Engineer: The target is small ribosomal subunit protein bS6 from Alphaproteobacteria: MSNFELVCIYKAELNKQIQNKINENVEKSINEKGGKIIDKEIWGLKDLSYPINKSKKGFYIFFQIDIDSRELAKLNNALNLEENIIRHMAIKVEKHETLPTIMAEQKTN

The starting nanobody, numbered sequentially like the target, is: QVQLQESGGGLVQAGGSLRLSCAASGNLSGTLIMGWYRQAPGKEREFVAAILLDGLANYADSVKGRFTISRDNAKNTVYLQMNSLKPEDTAVYYCASSTVYYWGQGTQVTVSS

Co-folded model of the target and the binder:
């Protein structure tokens, strides 16, 4: 078991119900590989510095996960097959920091 | 752990350019997202730009088209190229990352009219 940070960027035009479905599928894929989701954070809709699949925007979501390093490649392959995920990347970290990150979507009261 | 040190600030006239640097003491490949924030006197710290490990970036609306964030993992450095500077860009600029939530000393940028 190692600690990873995972960013996924979804197609911008998806409604919240579809976004939640993709979140559930990502989490299911991690669980099926013996991993755990420690926490997650919505970074929200952002302008992309270059178009991806002809879109100039993407919906960012951040996951803190624990998973075996050997299973991470299988997770990456599974994420590559999800059409609505236009970008993803994971990195190994020494420990998970307490949320929020500097990228957290700001809330107004 | 990654430690971040900002540099490259200074005094510049409106319309001028500056390039800020953020030297990392660790390996940038272990930092998923890095960014720049700024804080003017009497104001709250605000987001400026962020860049992912693979080079995908985003910007605050107020700097879009004028500022460019980049990273050079071989030099363990993240840059903020600031063009067409305005007096409103005057602030202390801070580097930050997704794995380091502390603020350093920052680097002062002063844009004179």
């Amino acid at each position: 078991m190692s600690n990873f940070e995972l960013v996924c960027i979804y197609k911008a035009e998806l409604n919240k119900q579809i976004q939640n479905k993709i979140n559930e599928n990502v989490e299911k894929s991690i669980n099926e590989k013996g991993g755990k989701i420690i926490d997650k954070e919505i970074w929200g809709l952002k302008d992309l510095s270059y178009p991806i699949n002809k879109s100039k925007k993407g919906f960012y979501i951040f996951f803190q996960i624990d998973i075996d390093s050997r299973e991470l490649a299988k997770l990456n392959n599974a994420l590559n097959l999800e059409e609505n995920i236009i970008r993803h990347m994971a990195i190994k970290v020494e420990k998970h920091e307490t949320l929020p990150t500097i990228m957290a979507e700001q809330k107004t009261n | 752990q990654v430690q971040l040190q900002e540099s490259g600030g200074g005094l510049v006239q409106a319309g001028g350019s500056l390039r800020l640097s953020c030297a990392a003491s660790g390996n940038l490949s272990g930092t998923l997202i890095m960014g720049w924030y700024r804080q003017a006197p009497g104001k709250e710290r605000e987001f400026v730009a962020a860049i992912l490990l693979d080079g995908l970036a985003n910007y605050a609306d107020s700097v879009k088209g004028r500022f460019t964030i980049s990273r050079d993992n071989a030099k363990n450095t993240v840059y903020l190229q600031m063009n067409s500077l305005k007096p409103e860009d005057t602030a202390v600029y801070y580097c930050a990352s997704s794995t380091v939530y502390y603020w350093g000393q920052g680097t002062q940028v002063t844009v004179s009219s």

Analyst: All structures and binding effects here are computed predictions rather than laboratory measurements.

Engineer: Rate S29Y/D54S/L56N/S98T as a modification. Binder Asp54 forms a salt bridge with target Arg87, and Leu56 packs against target Leu48, Tyr50 and Ile52. Both serines only graze the target.

Analyst: Harmful, by prediction, so the starting design remains the parent. No reliable pose emerges. Removing a charge pair and making a hydrophobic contact polar are both plausible causes.

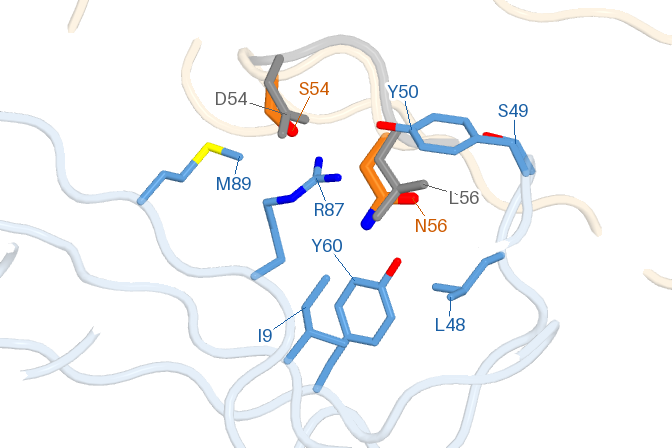
L56N and D54S overlaid on the parent's pose near target Tyr50 and Arg87, with old side chains gray, new ones orange and target residues blue. The close-ups each come from a single predicted structure, whose polar contacts are dashed; the text goes by what most predictions agree on, which may be fewer bonds.

Engineer: Is binding impaired by L56R/A57I? Next to Leu56, the backbone of binder Ala57 hydrogen-bonds to target Ser49.

Analyst: Yes, it is predicted to be impaired, with no dependable pose. Arginine may suit the hydrophobic patch poorly, and branched isoleucine could hinder the backbone pairing.

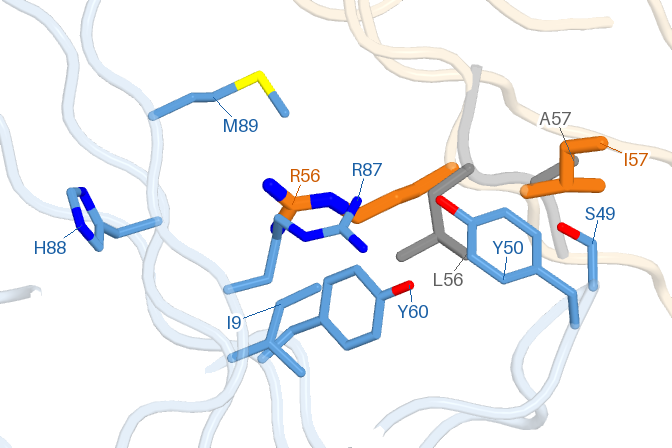
L56R and A57I overlaid on the parent's pose near target Ser49, Tyr50 and Arg87.

Engineer: Describe I33Y/D54M/G55T/N58E. Binder Ile33 rests on target Trp43 and Met103, Asp54 pairs with Arg87, Gly55 brushes Ser49, and Asn58 touches Lys46.

Analyst: Decline, computationally. The placement is too uncertain to read contacts from, though giving up the salt bridge may contribute.

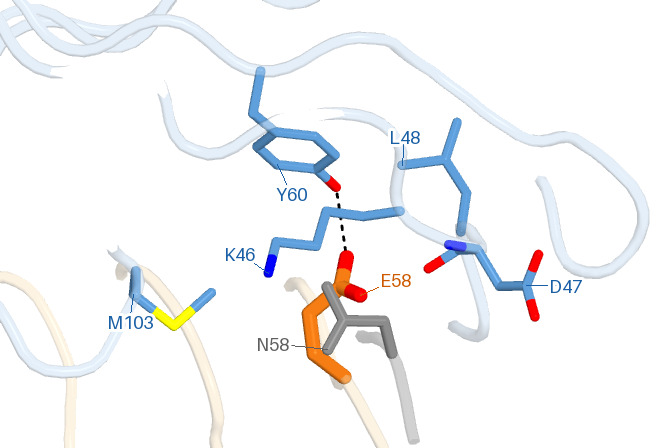
N58E near target Lys46, Asp47 and Tyr60.

Engineer: Is the binder worse than the parent after L52V/L56I/S97D? Its Leu52 lies against target Met89, Leu56 covers the Tyr50 patch, and Ser97 skims Ile102.

Analyst: Yes, it is expected to bind worse, again without a trustworthy pose. Leucine's reach may matter, or aspartate may be unwelcome beside nonpolar target Ile102.

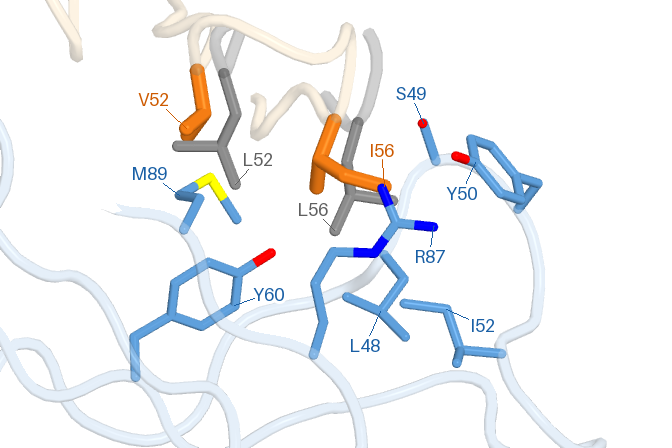
L56I and L52V near target Leu48, Tyr50 and Met89.

Engineer: Tell me whether A57F/Y101L gains or loses affinity. Binder Ala57 pairs with target Ser49, and Tyr101 in CDR3 lies on target Glu97 and Thr101.

Analyst: It loses predicted affinity, and its pose is unresolved. Bulk at 57 is a suspect, but the two effects cannot be separated.

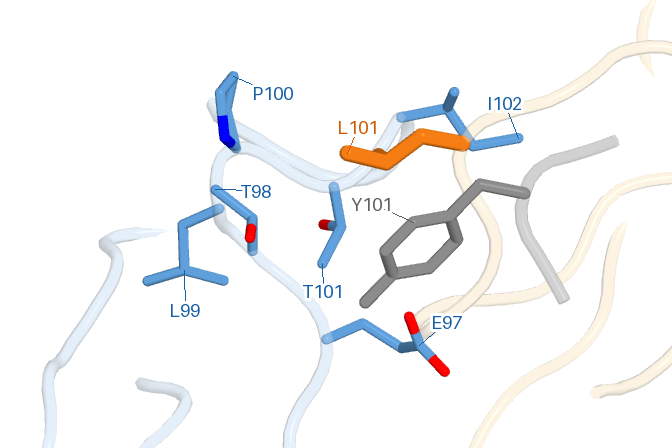
Y101L near target Glu97 and Thr101.

Engineer: Would N58S/S98T/Y101P be a gain or a loss? Binder Asn58 touches target Lys46, Ser98 grazes Glu5, Thr101 and Ile102, and Tyr101 lies on Glu97 and Thr101.

Analyst: A predicted gain, and this becomes the parent. Ser58 keeps the Lys46 contact, Thr98 packs against target Trp43 and Thr101, and Pro101 makes only light contact. Threonine's extra methyl may improve packing while proline stiffens CDR3. S98T also appeared in a losing variant, so it guarantees nothing.

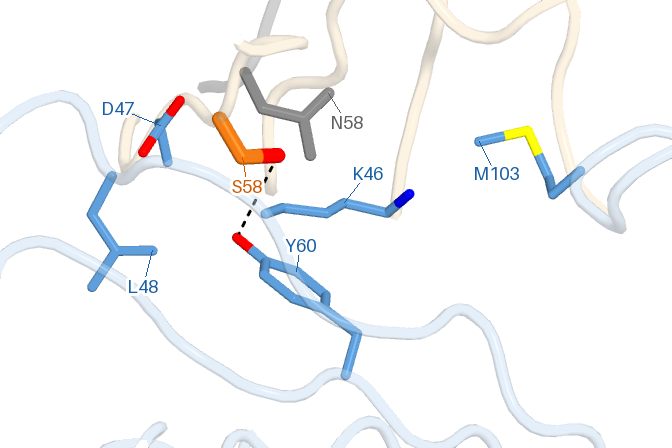
N58S near target Lys46 and Tyr60.

Engineer: Rate G30R/I33L/A57G/T99S. Binder Gly30 brushes target Ile91, Ile33 sits on Trp43 and Met103, Ala57 bonds to Ser49, and Thr99 skims Glu5.

Analyst: Beneficial, the prediction says, and all four carry forward. Leu33 and Gly57 keep their predecessors' contacts, Arg30 and Ser99 stay peripheral, and Pro101 settles onto target Glu97. In this new parent, Thr98 hydrogen-bonds to target Glu5 and packs on Trp43 and Phe62. The fit may be subtly better, but no single cause stands out.

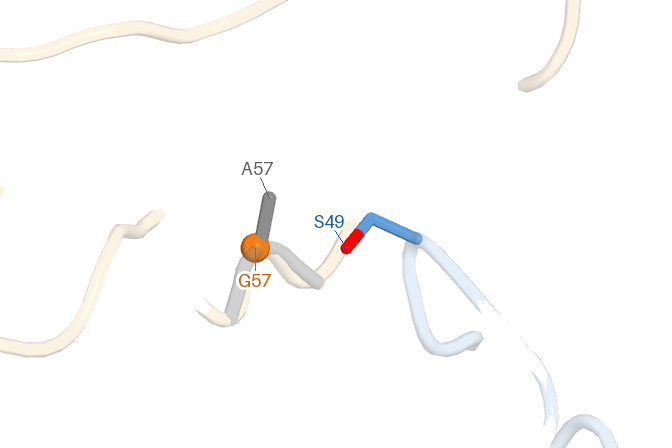
A57G beside target Ser49.

Engineer: Is binding impaired by L33V/G57F? Binder Leu33 contacts target Trp43 and Met103, and Gly57 pairs with Ser49.

Analyst: Yes, severely in the model. Val33 keeps the same partners, and Phe57 keeps the backbone bonds while leaning on Ser49. However, binder Phe47 leaves target Met103 and Leu52 leaves Val7. The ring, the shorter valine or both may disturb the surrounding fit.

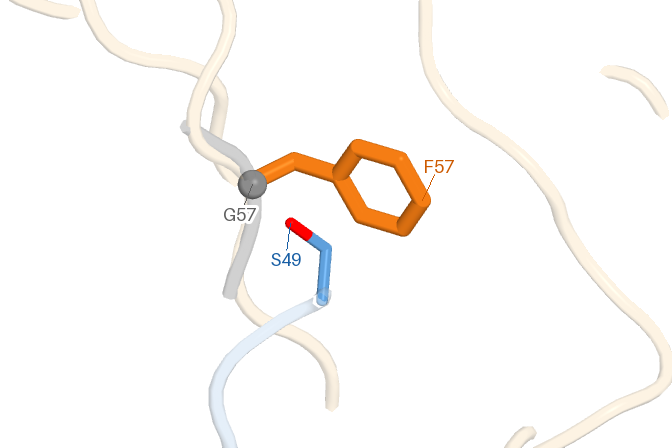
G57F beside target Ser49.

Engineer: Give me a verdict on the effect of R30G/G57A/S58N/P101G. Binder Arg30 grazes target Ile91, Gly57 pairs with Ser49, Ser58 touches Lys46 and Tyr60, and Pro101 touches Glu97.

Analyst: None, or nearly so by prediction, and the parent stays. Asn58 adds hydrogen bonds to target Tyr60 and the Asp47 backbone. Meanwhile, binder Ala57 and Tyr59 lose their backbone-to-backbone bonds, and Gly101 has no stable contact. These changes may cancel.

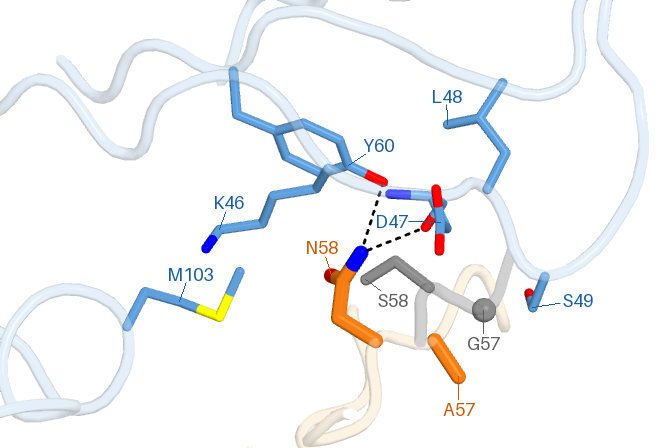
S58N and G57A near target Asp47, Ser49 and Tyr60.

Engineer: Is D54E/T98Y a worse binder than the parent? Binder Asp54 pairs with target Arg87, while Thr98 bonds to Glu5 and packs on Trp43 and Phe62.

Analyst: Yes, its computed binding is worse. Glu54 preserves the salt bridge and Tyr98 still bonds to Glu5, but it leaves Trp43. Binder Tyr59 also loses its backbone bond to target Asp47. The larger side chains may nudge the binder out of register.

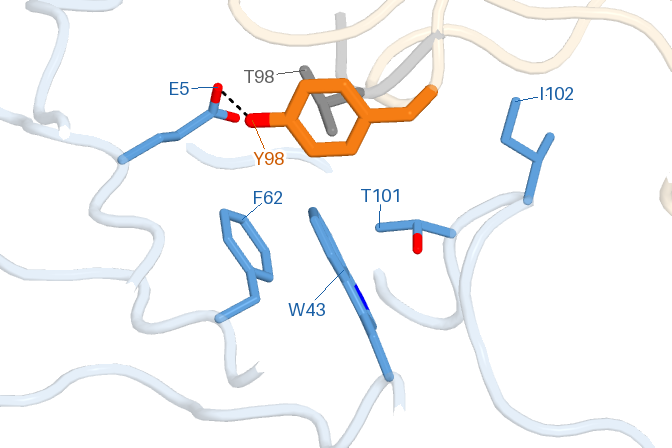
T98Y near target Glu5, Trp43 and Phe62.

Engineer: Does T31V/L53N gain or lose affinity? Binder Thr31 just reaches target Ile91, and Leu53 now only brushes Met89 and Ile91.

Analyst: It gains predicted affinity and becomes the parent. Val31 has no lasting target contact, while Asn53 packs on Met89 and Ile91. The more compact asparagine may sit better there, though valine could help by shaping CDR1.

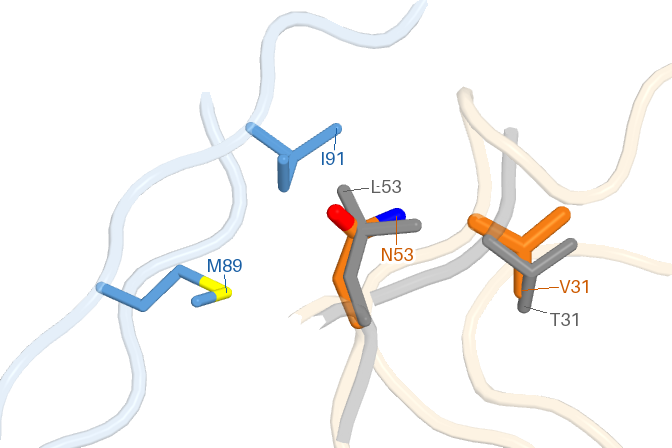
L53N and T31V near target Met89 and Ile91.

Engineer: Would N53R/G57E be a gain or a loss? Binder Asn53 lies on target Met89 and Ile91, and Gly57 pairs with Ser49.

Analyst: A large predicted loss. Both positions keep those contacts, but binder Lys64 loses its salt bridge to target Asp47, Tyr59 leaves Ser49, and Arg45 loses its bond to Gln106. Long, charged side chains here may unsettle the framework contacts.

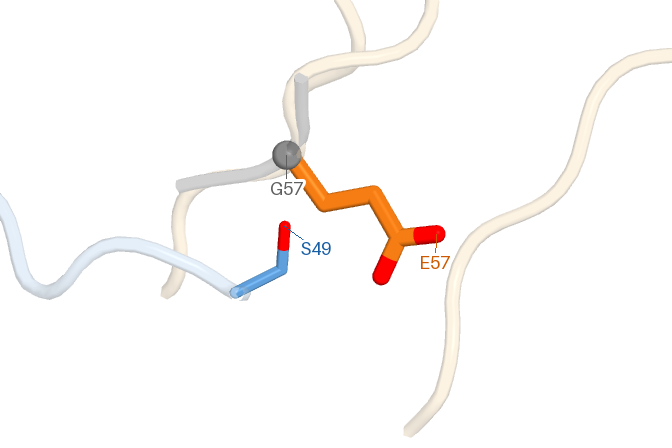
G57E beside target Ser49.

Engineer: Rate A50M/L56I/Y59N/T98N. Binder Ala50 touches target Met103, Leu56 covers Leu48, Tyr50 and Ile52, Tyr59 pairs with the Asp47 backbone, and Thr98 sits by Glu5, Trp43 and Phe62.

Analyst: Very harmful, according to the model. Met50 contacts target Lys46 and Tyr60 instead, Ile56 misses Leu48, Asn59 loses the backbone bond, and Asn98 leaves Phe62. The damage is probably shared among several sites.

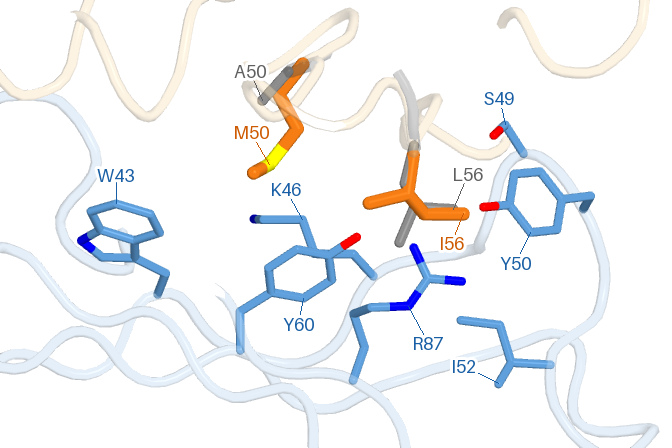
L56I and A50M near target Lys46, Tyr50 and Tyr60.

Engineer: Is binding impaired by R30I/L32I/L33M/T98K? Binder Leu32 rests on target Glu5, Val7, Phe62, Met89 and Ile91. Arg30 is peripheral, Leu33 meets Trp43 and Met103, and Thr98 bonds to Glu5.

Analyst: Yes, the predicted impairment is large, even though Lys98 forms salt bridges with target Glu5 and Glu97. Met33 extends to Tyr60, but Ile32 misses Phe62, and binder Phe47 and Ala50 leave Met103. The new charge pairs apparently cannot offset the altered hydrophobic packing.

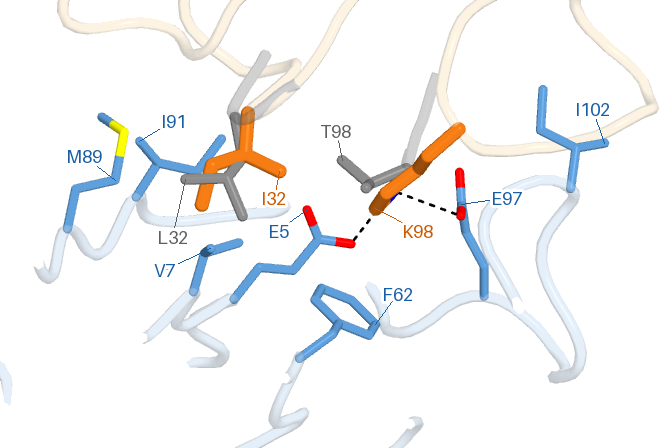
T98K and L32I near target Glu5, Phe62 and Glu97.

Engineer: Sum up L56M/T98N/S99Y. Binder Leu56 covers the target's Tyr50 patch, Thr98 bonds to Glu5, and Ser99 skims Glu5, Val93 and Glu97.

Analyst: Decline, and a steep one by prediction. Tyr99 bonds to target Glu5 and Gln64, Asn98 bonds to the Ile102 backbone, and Met56 loses target Ile52. The pose shifts and Gly57 loses its backbone pairing with Ser49, so the new CDR3 contacts may come at CDR2's expense.

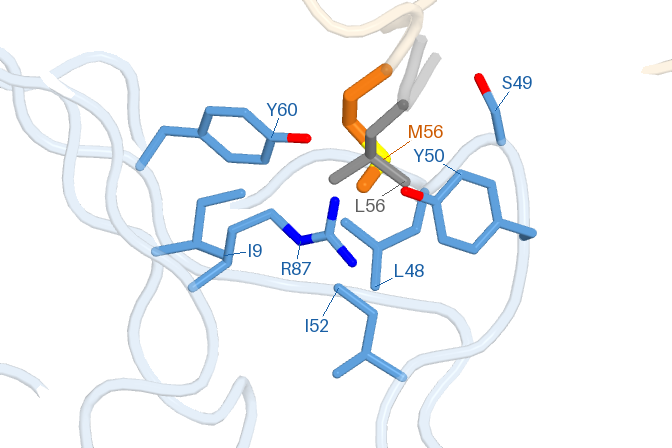
L56M near target Leu48, Tyr50, Ile52 and Arg87.

Engineer: Is the binder worse after L56G/G57F? Leu56 packs on target Leu48, Tyr50 and Ile52, with Gly57 bonded to Ser49.

Analyst: Yes, it is predicted to bind far worse. Gly56 scarcely reaches the target. Phe57 lies on target Ser49, Tyr50 and Pro51, but that ring seems unable to replace leucine's packing.

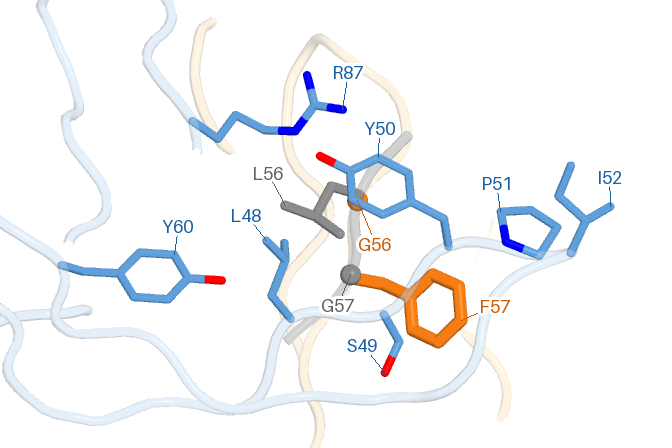
L56G and G57F near target Leu48, Tyr50 and Pro51.

Engineer: Tell me whether L32F/L33V/N53H/T98S gains or loses affinity. Binder Leu32 and Asn53 share target Met89 and Ile91, while Leu33 and Thr98 share Trp43.

Analyst: It loses much of its predicted affinity, and no credible pose remains. Enlarging 32 and 53 while trimming 33 and 98 may spoil the fit to the target's sheet.

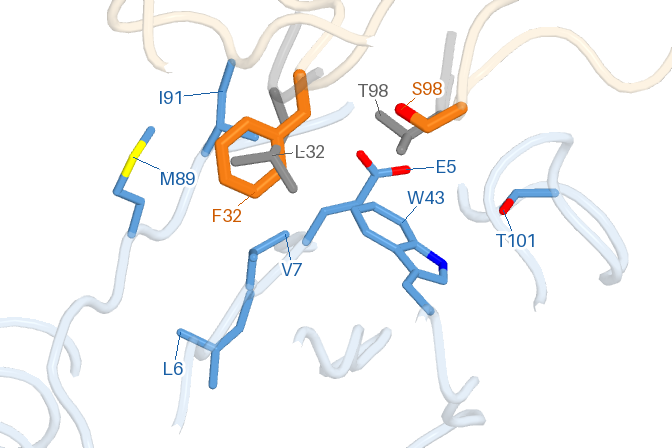
L32F and T98S near target Val7, Trp43 and Met89.

Engineer: Would G57P/Y59L be a gain or a loss? The backbones of binder Gly57 and Tyr59 pair with target Ser49 and Asp47, respectively.

Analyst: A heavy loss in the prediction. Pro57 touches Ser49 and Tyr50 without hydrogen bonding, Leu59 barely reaches Asp47, and Ser58 leaves target Lys46 and Tyr60. Proline has no backbone NH to donate, which probably helps undo the pairing.

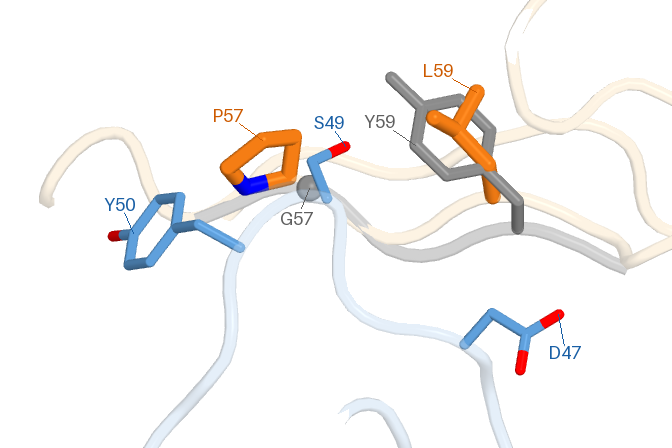
G57P and Y59L near target Asp47, Ser49 and Tyr50.

Engineer: Which design is best overall?

Analyst: The one carrying G30R/T31V/I33L/L53N/A57G/N58S/S98T/T99S/Y101P. It is predicted to bind far better than the start, with moderate confidence in its interface: QVQLQESGGGLVQAGGSLRLSCAASGNLSRVLLMGWYRQAPGKEREFVAAILNDGLGSYADSVKGRFTISRDNAKNTVYLQMNSLKPEDTAVYYCASTSVPYWGQGTQVTVSS

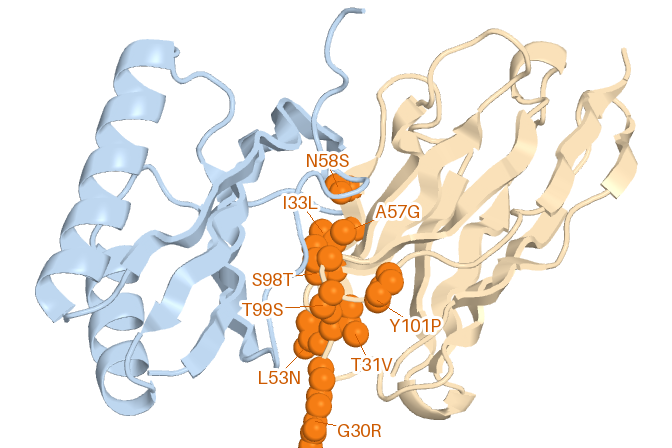
The final complex, with the target pale blue, the binder pale orange and side chains that differ from the start as orange spheres.

Engineer: What does this target want from a binder?

Analyst: The predictions favor closely fitted hydrophobic packing alongside backbone pairing. Binder Leu32 covers target Val7, Phe62, Met89 and Ile91, with Asn53 beside it. Leu33 meets target Trp43 and Met103, and Leu56 covers target Leu48, Tyr50 and Ile52. Binder 57 and 59 pair with the backbone at target Ser49 and Asp47, where the favored choices are glycine, or perhaps alanine, at 57 and tyrosine at 59.

They also favor a compact threonine at 98, bonding to target Glu5 while packing on Trp43 and Phe62. The best design keeps the salt bridges from binder Asp54 to target Arg87 and from binder Lys64 to target Asp47.

Avoid replacing Leu32 or Leu56, putting anything larger than alanine at 57, or trading established packing for extra polar contacts. Because the substitutions always came in groups, each of these preferences is an inference.